# Mutations in a minibinder against a bacterial thioesterase

Target, a bacterial thioesterase: MPRLRSDAPSCFLLSLSVRDYELDRFGVVNNAVYQNYLEHTRHAFLESRGVSLTDLHEQGFSPVVSRAEIEYRAPLKSGDAFDVTLTVEALTRIRFVFFQEIIRDVDRQIVTRARITGTVIDALGKPKLPEVFDQLRNSTLLSETS

Starting binder: QASPERLAEYYDVVRRRLERLGRPDIRPRDVYERDGYVYVRLERRPGDPNAPWTGPFMIRIPVAEFDALLR

Predicted starting complex, target first:
């Protein structure tokens, strides 16, 4: 069974806050919005590693999510600040998995845990991982592993 | 609850690590410690050295593993 947590000791993260328009009629963040927080963080991670999403698009590459496993553990409400974490692992030559958590700042509770499997599709619709993604197979940004 | 001296040490370790990794496009801006983790706030300047710094983003590192991971 695939795990939902990374064993990696360090991680990338963003600090975000709930925006008022993200709330549903019950005053909590809509479940679909959580995927937007996760995706935004994946994009920021890729950019931080020098993977230009604009360049990929111009070259006909489309990063795609093939599987998303998301556990919703607690709500986010108006004014909540939170961290979205990310670690990445190479699953195969053309597939990678992101492990992400959303941690509510006021109590440091994990409110969401996710395992996101992705690949890149070329202009012909075939899975192909551009060379720029090779740097994601190594450790985190600040870590030097052999 | 790290002292100012310990926070300055964390910051210097990160800065020297980025230098060793050859990443002049990334700079540390702040470091703090909370609940057994060190948080490093970073910015990135892709491309042109005159471009504005963007971010922030962070790396979270367990205090217990900080030296092993970064020194």
């Amino acid at each position: 069974m695939p795990r939902l947590r990374s064993d990696a000791p360090s991680c990338f993260l963003l600090s975000l806050s709930v925006r008022d328009y993200e709330l549903d009629r019950f005053g909590v963040v809509n479940n679909a919005v959580y995927q937007n927080y996760l995706e935004h963080t994946r994009h920021a991670f890729l950019e931080s590693r020098g993977v230009s999403l604009t360049d990929l698009h111009e070259q006909g590459f489309s990063p795609v999510v093939s599987r998303a496993e998301i556990e919703y553990r607690a709500p986010l409400k108006s004014g909540d600040a939170f961290d979205v974490t990310l670690t990445v692992e190479a699953l195969t030559r053309i597939r990678f998995v992101f492990f992400q958590e959303i941690i509510r700042d006021v109590d440091r509770q994990i409110v969401t845990r996710a395992r996101i499997t992705g690949t890149v599709i070329d202009a012909l619709g075939k899975p192909k991982l551009p060379e720029v993604f090779d740097q994601l197979r190594n450790s985190t940004l600040l870590s030097e592993t052999s | 609850q790290a002292s100012p001296e310990r926070l300055a040490e964390y910051y210097d370790v990160v800065r020297r690590r980025l230098e060793r990794l050859g990443r002049p496009d990334i700079r540390p801006r702040d470091v703090y410690e909370r609940d057994g983790y060190v948080y490093v706030r970073l910015e990135r300047r892709p491309g042109d050295p005159n471009a504005p710094w963007t971010g922030p983003f962070m790396i979270r590192i367990p205090v217990a593993e900080f030296d092993a991971l970064l020194r």

All structures and outcomes here were predicted by modelling, and none was measured experimentally.

## p.Met58Tyr

Met58, in the binder's third strand, lay against target Leu13 and paired with it backbone to backbone. The tyrosine mutant scored level with the baseline, the starting design, and was not kept. Both contacts survived, probably because strand pairing depends little on the side chain.

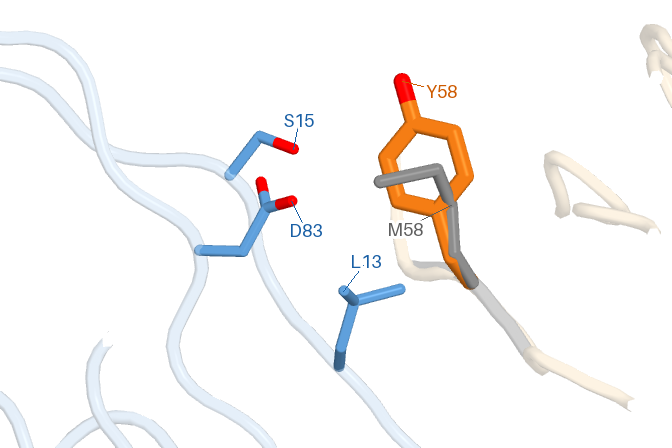
p.Met58Tyr near target Leu13, Ser15 and Asp83, with the old side chain gray, the new one orange and target residues blue. Each close-up shows one of several predicted models, with close polar atoms joined by dashes; a bond that most other predictions lack is treated as absent in the text.

## p.Leu18Lys and p.Arg44Pro

In the binder's first helix, Leu18 touched target Leu142; in its second strand, Arg44 contacted target Glu47 and Ser48, hydrogen-bonding to the Glu47 backbone. This mutant ranked far worse. Neither replacement held a steady contact, and the binder shifted. Either a charge beside Leu142 or proline's missing hydrogen-bond donors could have been responsible.

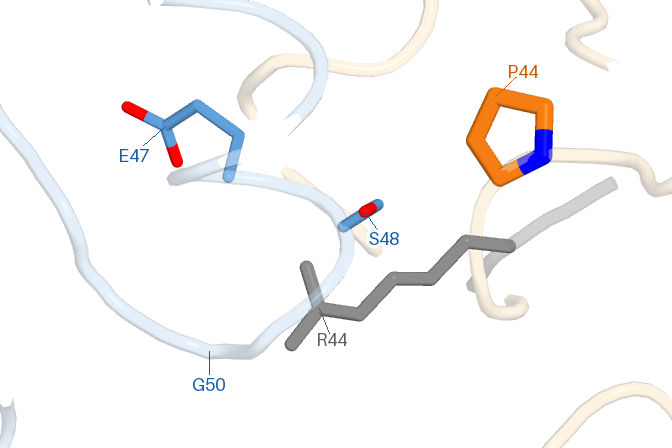
p.Arg44Pro with target Glu47, Ser48 and Gly50.

## p.Arg34Lys

Arg34, in the binder's first strand, formed a salt bridge and a backbone hydrogen bond with target Asp105 and lay against target Arg108 despite their like charges. Lysine came out behind in the prediction. It made no lasting contact, and binder Tyr39 lost its hydrogen bond to Arg108. Positive charge alone was apparently insufficient.

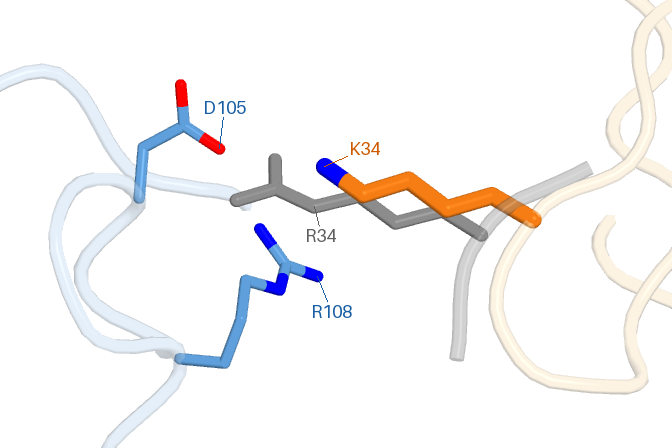
p.Arg34Lys with target Asp105 and Arg108.

## p.Ile61Phe

Ile61, in the binder's third strand, only grazed target Ser10 and Leu142. Phenylalanine left the ranking essentially unchanged and was not kept. The ring reached both residues and target Thr140, but binder Arg17 stopped leaning on target Glu144, perhaps offsetting the gain.

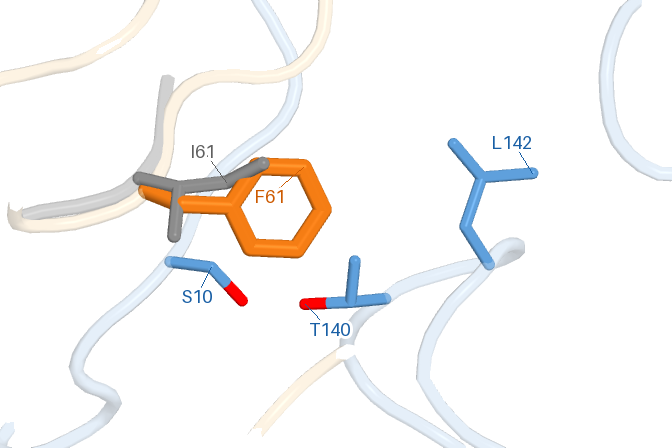
p.Ile61Phe with target Ser10, Thr140 and Leu142.

## p.Leu18Gln

Binder Leu18, which rested on target Leu142, was now mutated alone. Glutamine was predicted to diminish binding greatly. It hydrogen-bonded to the Leu142 backbone, but the binder moved and lost contacts with target Leu141 and Arg108. As the lysine mutant had hinted, this position seemed to need a nonpolar side chain.

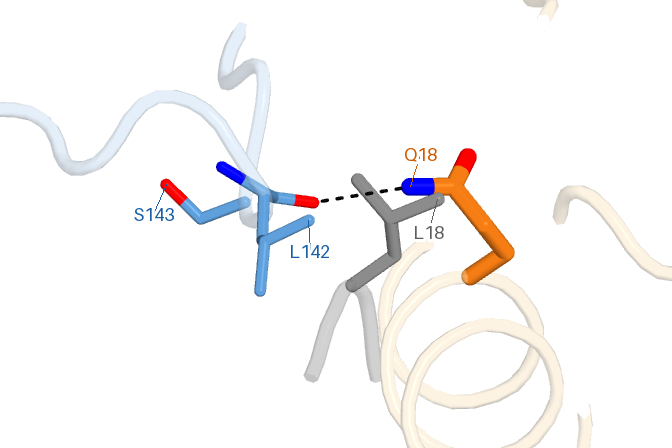
p.Leu18Gln with target Leu142 and Ser143.

## p.Arg23Leu

Arg23, in a binder loop, brushed target Ser48 and Leu141. The leucine mutant scored below the baseline. It settled against Leu141, while binder Arg17 lost its packing on target Glu144 and binder Arg60 came near the like-charged target Arg108. These small changes did not clearly explain the result.

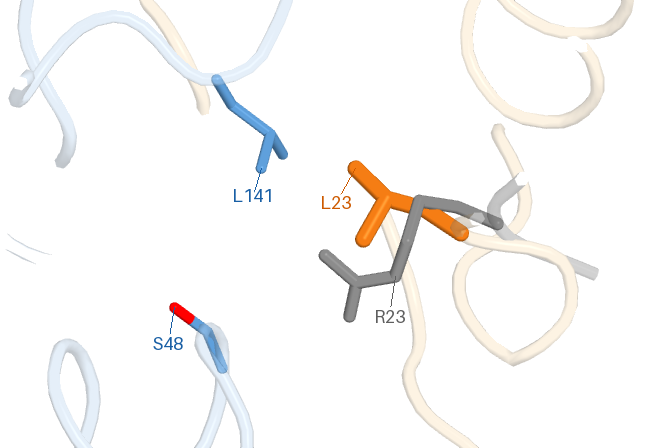
p.Arg23Leu with target Ser48 and Leu141.

## p.Arg17Asn and p.Leu69Met

Arg17, in the binder's first helix, formed a salt bridge with target Glu144 and a hydrogen bond to the backbone of target Leu142. Leu69, in the second helix, touched target Pro9. The pair ranked far worse, with no reliable placement on the target. Asparagine lacks arginine's reach and charge, but methionine may have contributed too.

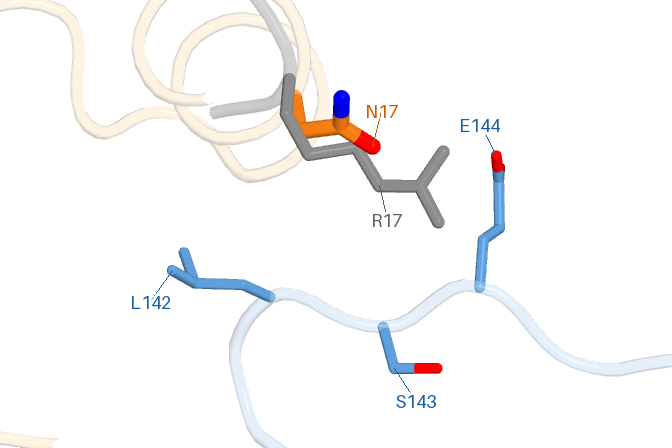
p.Arg17Asn, overlaid on the baseline pose, with target Leu142, Ser143 and Glu144.

## p.Tyr39Asn and p.Ile61Tyr

Tyr39, in the binder's second strand, covered target Leu13 and hydrogen-bonded to target Arg108, while binder Ile61 skimmed target Ser10 and Leu142. The mutant came out far behind in the prediction. Asn39 scarcely reached Leu13, whereas Tyr61 contacted Ser10 and Leu142 and bonded to the latter's backbone. Since phenylalanine had been tolerated at 61, losing Tyr39 was the likelier cause, though unproven.

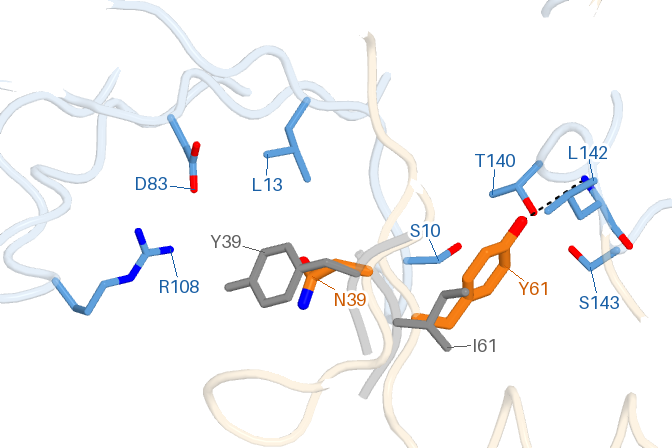
p.Tyr39Asn and p.Ile61Tyr with target residues including Ser10, Leu13, Arg108 and Leu142.

## p.Leu21Tyr and p.Arg44Tyr

Leu21, in the binder's first helix, touched target Leu142, and binder Arg44 engaged target Glu47 and Ser48. Together, the tyrosines scored below the baseline. Tyr21 met target Leu141 instead, and Tyr44 lay against Glu47 without the backbone hydrogen bond or the Ser48 contact. Either change might have been costly.

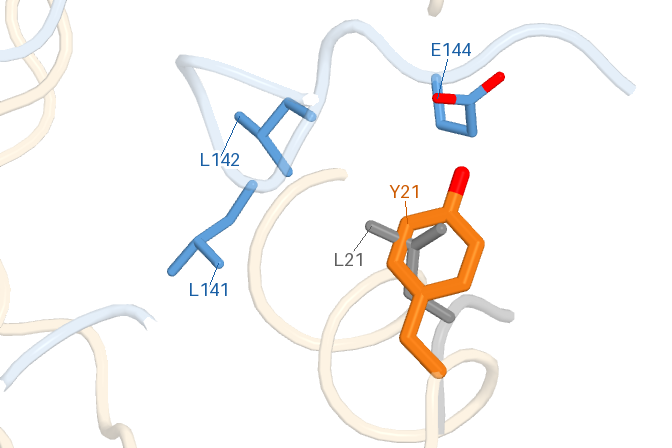
p.Leu21Tyr with target Leu141, Leu142 and Glu144.

## p.Arg34Leu and p.Leu70Phe

Binder Arg34 engaged target Asp105 and Arg108, while Leu70, in the second helix, rested on target Leu142. This mutant ranked far worse, and no trustworthy complex emerged. Lost contacts at 34 or crowding by the larger ring at 70 were possible causes that could not be separated.

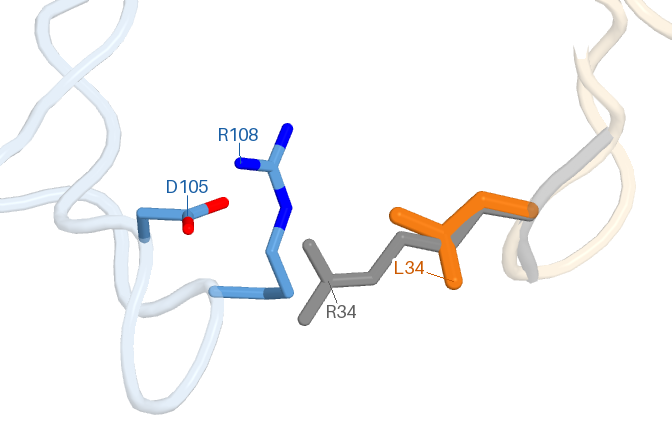
p.Arg34Leu, overlaid on the baseline pose, with target Asp105 and Arg108.

## p.Ile59Glu

Ile59, in the binder's third strand, sat against target Cys11, Phe12, Leu141 and Leu142. Glutamate was predicted to boost binding, and this mutant became the baseline. Glu59 formed a salt bridge with target Arg49, lay along target Thr140, Leu141 and Leu142, and hydrogen-bonded to both leucines' backbones. The site had looked hydrophobic, but it offered a positive charge and backbone donors that isoleucine could not use, which probably explained the gain.

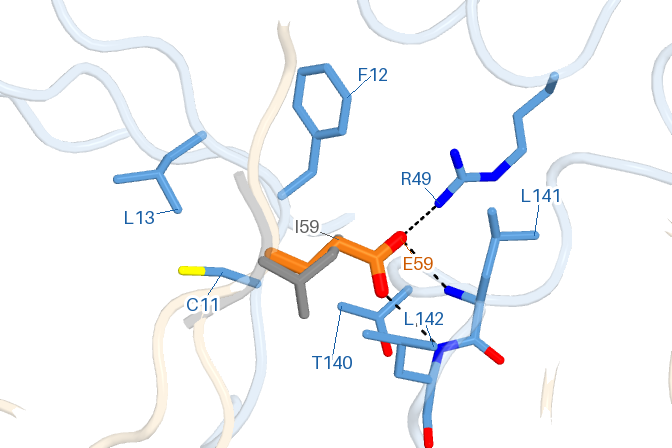
p.Ile59Glu with target residues including Arg49, Thr140, Leu141 and Leu142.

## p.Gly47Asn and p.Met58Lys

Gly47, in a binder loop, had no steady target contact, and binder Met58 paired with target Leu13. The mutant scored above the Glu59 baseline and replaced it. Lys58 preserved the Leu13 contacts and added a hydrogen bond to target Ser15, while Asn47 stayed off the interface. Binder Arg20 also gained a salt bridge with target Glu144. The Ser15 bond may have helped, but neither mutation was tried alone.

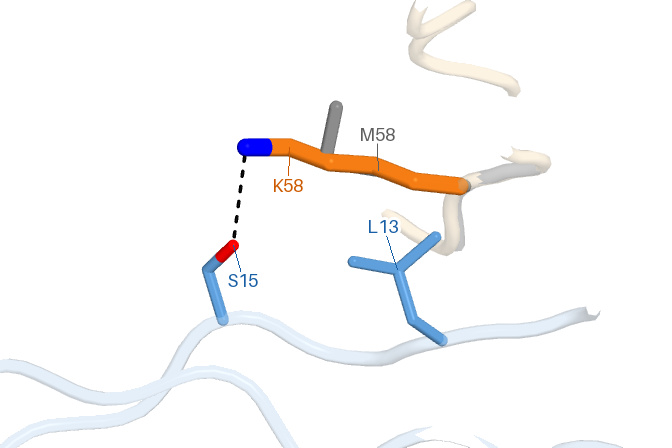
p.Met58Lys with target Leu13 and Ser15.

## p.Leu18Val and p.Arg34Met

Binder Leu18 touched target Leu142, and binder Arg34 engaged target Asp105 and Arg108. This pair ranked about even with the baseline and was not kept. Val18 maintained the nonpolar contact. Met34 gave up Asp105 but, unlike lysine, stayed against Arg108. The salt bridge thus seemed dispensable in this background, and packing on Arg108 may have mattered more.

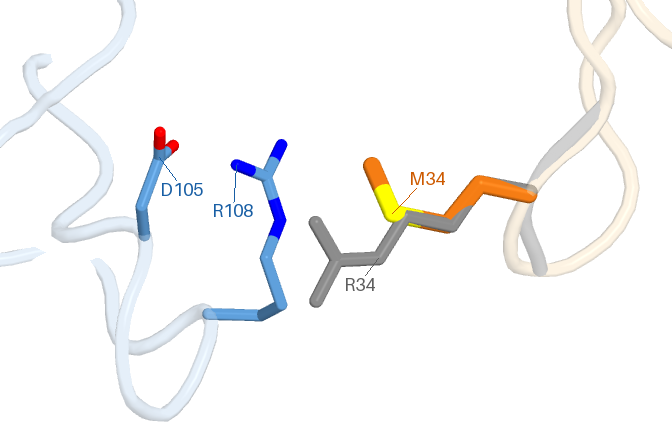
p.Arg34Met with target Asp105 and Arg108.

## p.Ile26Val and p.Glu59Met

Ile26, in the binder's first strand, touched target Leu141, while binder Glu59 linked target Arg49 to the Leu141 and Leu142 backbones. The mutant fell far behind in the prediction and could not be placed with confidence. Methionine could not reproduce glutamate's polar bonds, although shortening residue 26 may also have hurt.

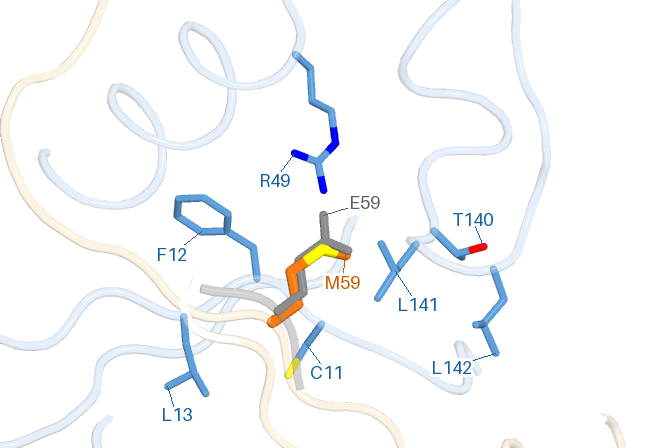
p.Glu59Met with target residues including Arg49, Leu141 and Leu142.

## p.Phe66Met

Phe66, in the binder's second helix, made no sustained target contact. Methionine scored much like the baseline and was not adopted. It too stayed clear of the target, and a new hydrogen bond from binder Arg17 to the backbone of target Leu141 brought no evident benefit.

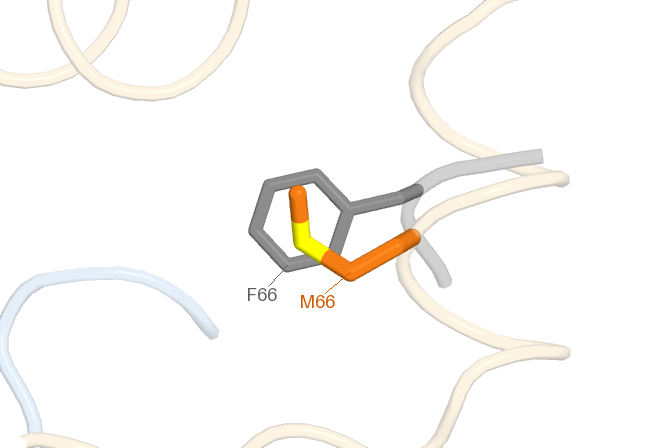
p.Phe66Met, with no target residue close enough to draw.

## p.Pro46Leu

Pro46, in a binder loop, had no regular partner on the target. Leucine made no appreciable difference to the ranking and was not retained. It found no partner either, which probably explained the tolerance.

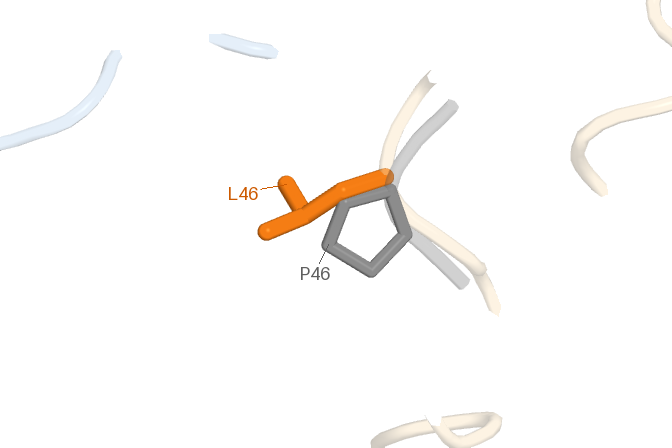
p.Pro46Leu, with no target residue near enough to show.

## The final design

The best design carried p.Gly47Asn, p.Met58Lys and p.Ile59Glu. It ranked far better than the start and had a confidently predicted interface.

Final binder: QASPERLAEYYDVVRRRLERLGRPDIRPRDVYERDGYVYVRLERRPNDPNAPWTGPFKERIPVAEFDALLR

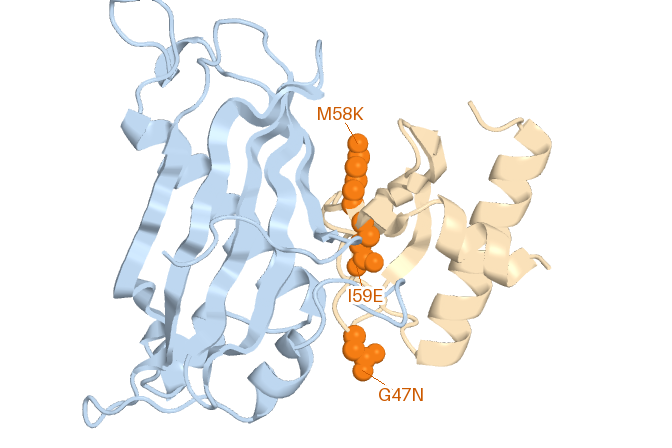
The final complex, with the target pale blue, the binder pale orange and the mutated side chains as orange spheres.

## What the predictions favored against this target

The models favored a binder strand whose residues 58 and 60 paired with the backbones of target Leu13 and Cys11. Between them, glutamate at 59 gave the only gain traced to a single mutation, engaging target Arg49 and the Leu141 and Leu142 backbones. Position 58 accepted varied side chains, with lysine also reaching target Ser15.

Binder Val14, Leu18, Leu21 and Ile26 supplied nonpolar cover for target Leu141 and Leu142; at 18, leucine or valine suited the site. Position 34 appeared to prefer a long side chain that stayed against target Arg108. Tyr39, Arg17 and Arg44 seemed worth keeping, although each was changed only alongside another residue.

The predictions argued against polar residues at 18, lysine at 34, leucine at 23 and, less certainly, giving up Glu59. Extra contacts did not by themselves improve a design, and the lone mutations away from the interface, at 46 and 66, changed little.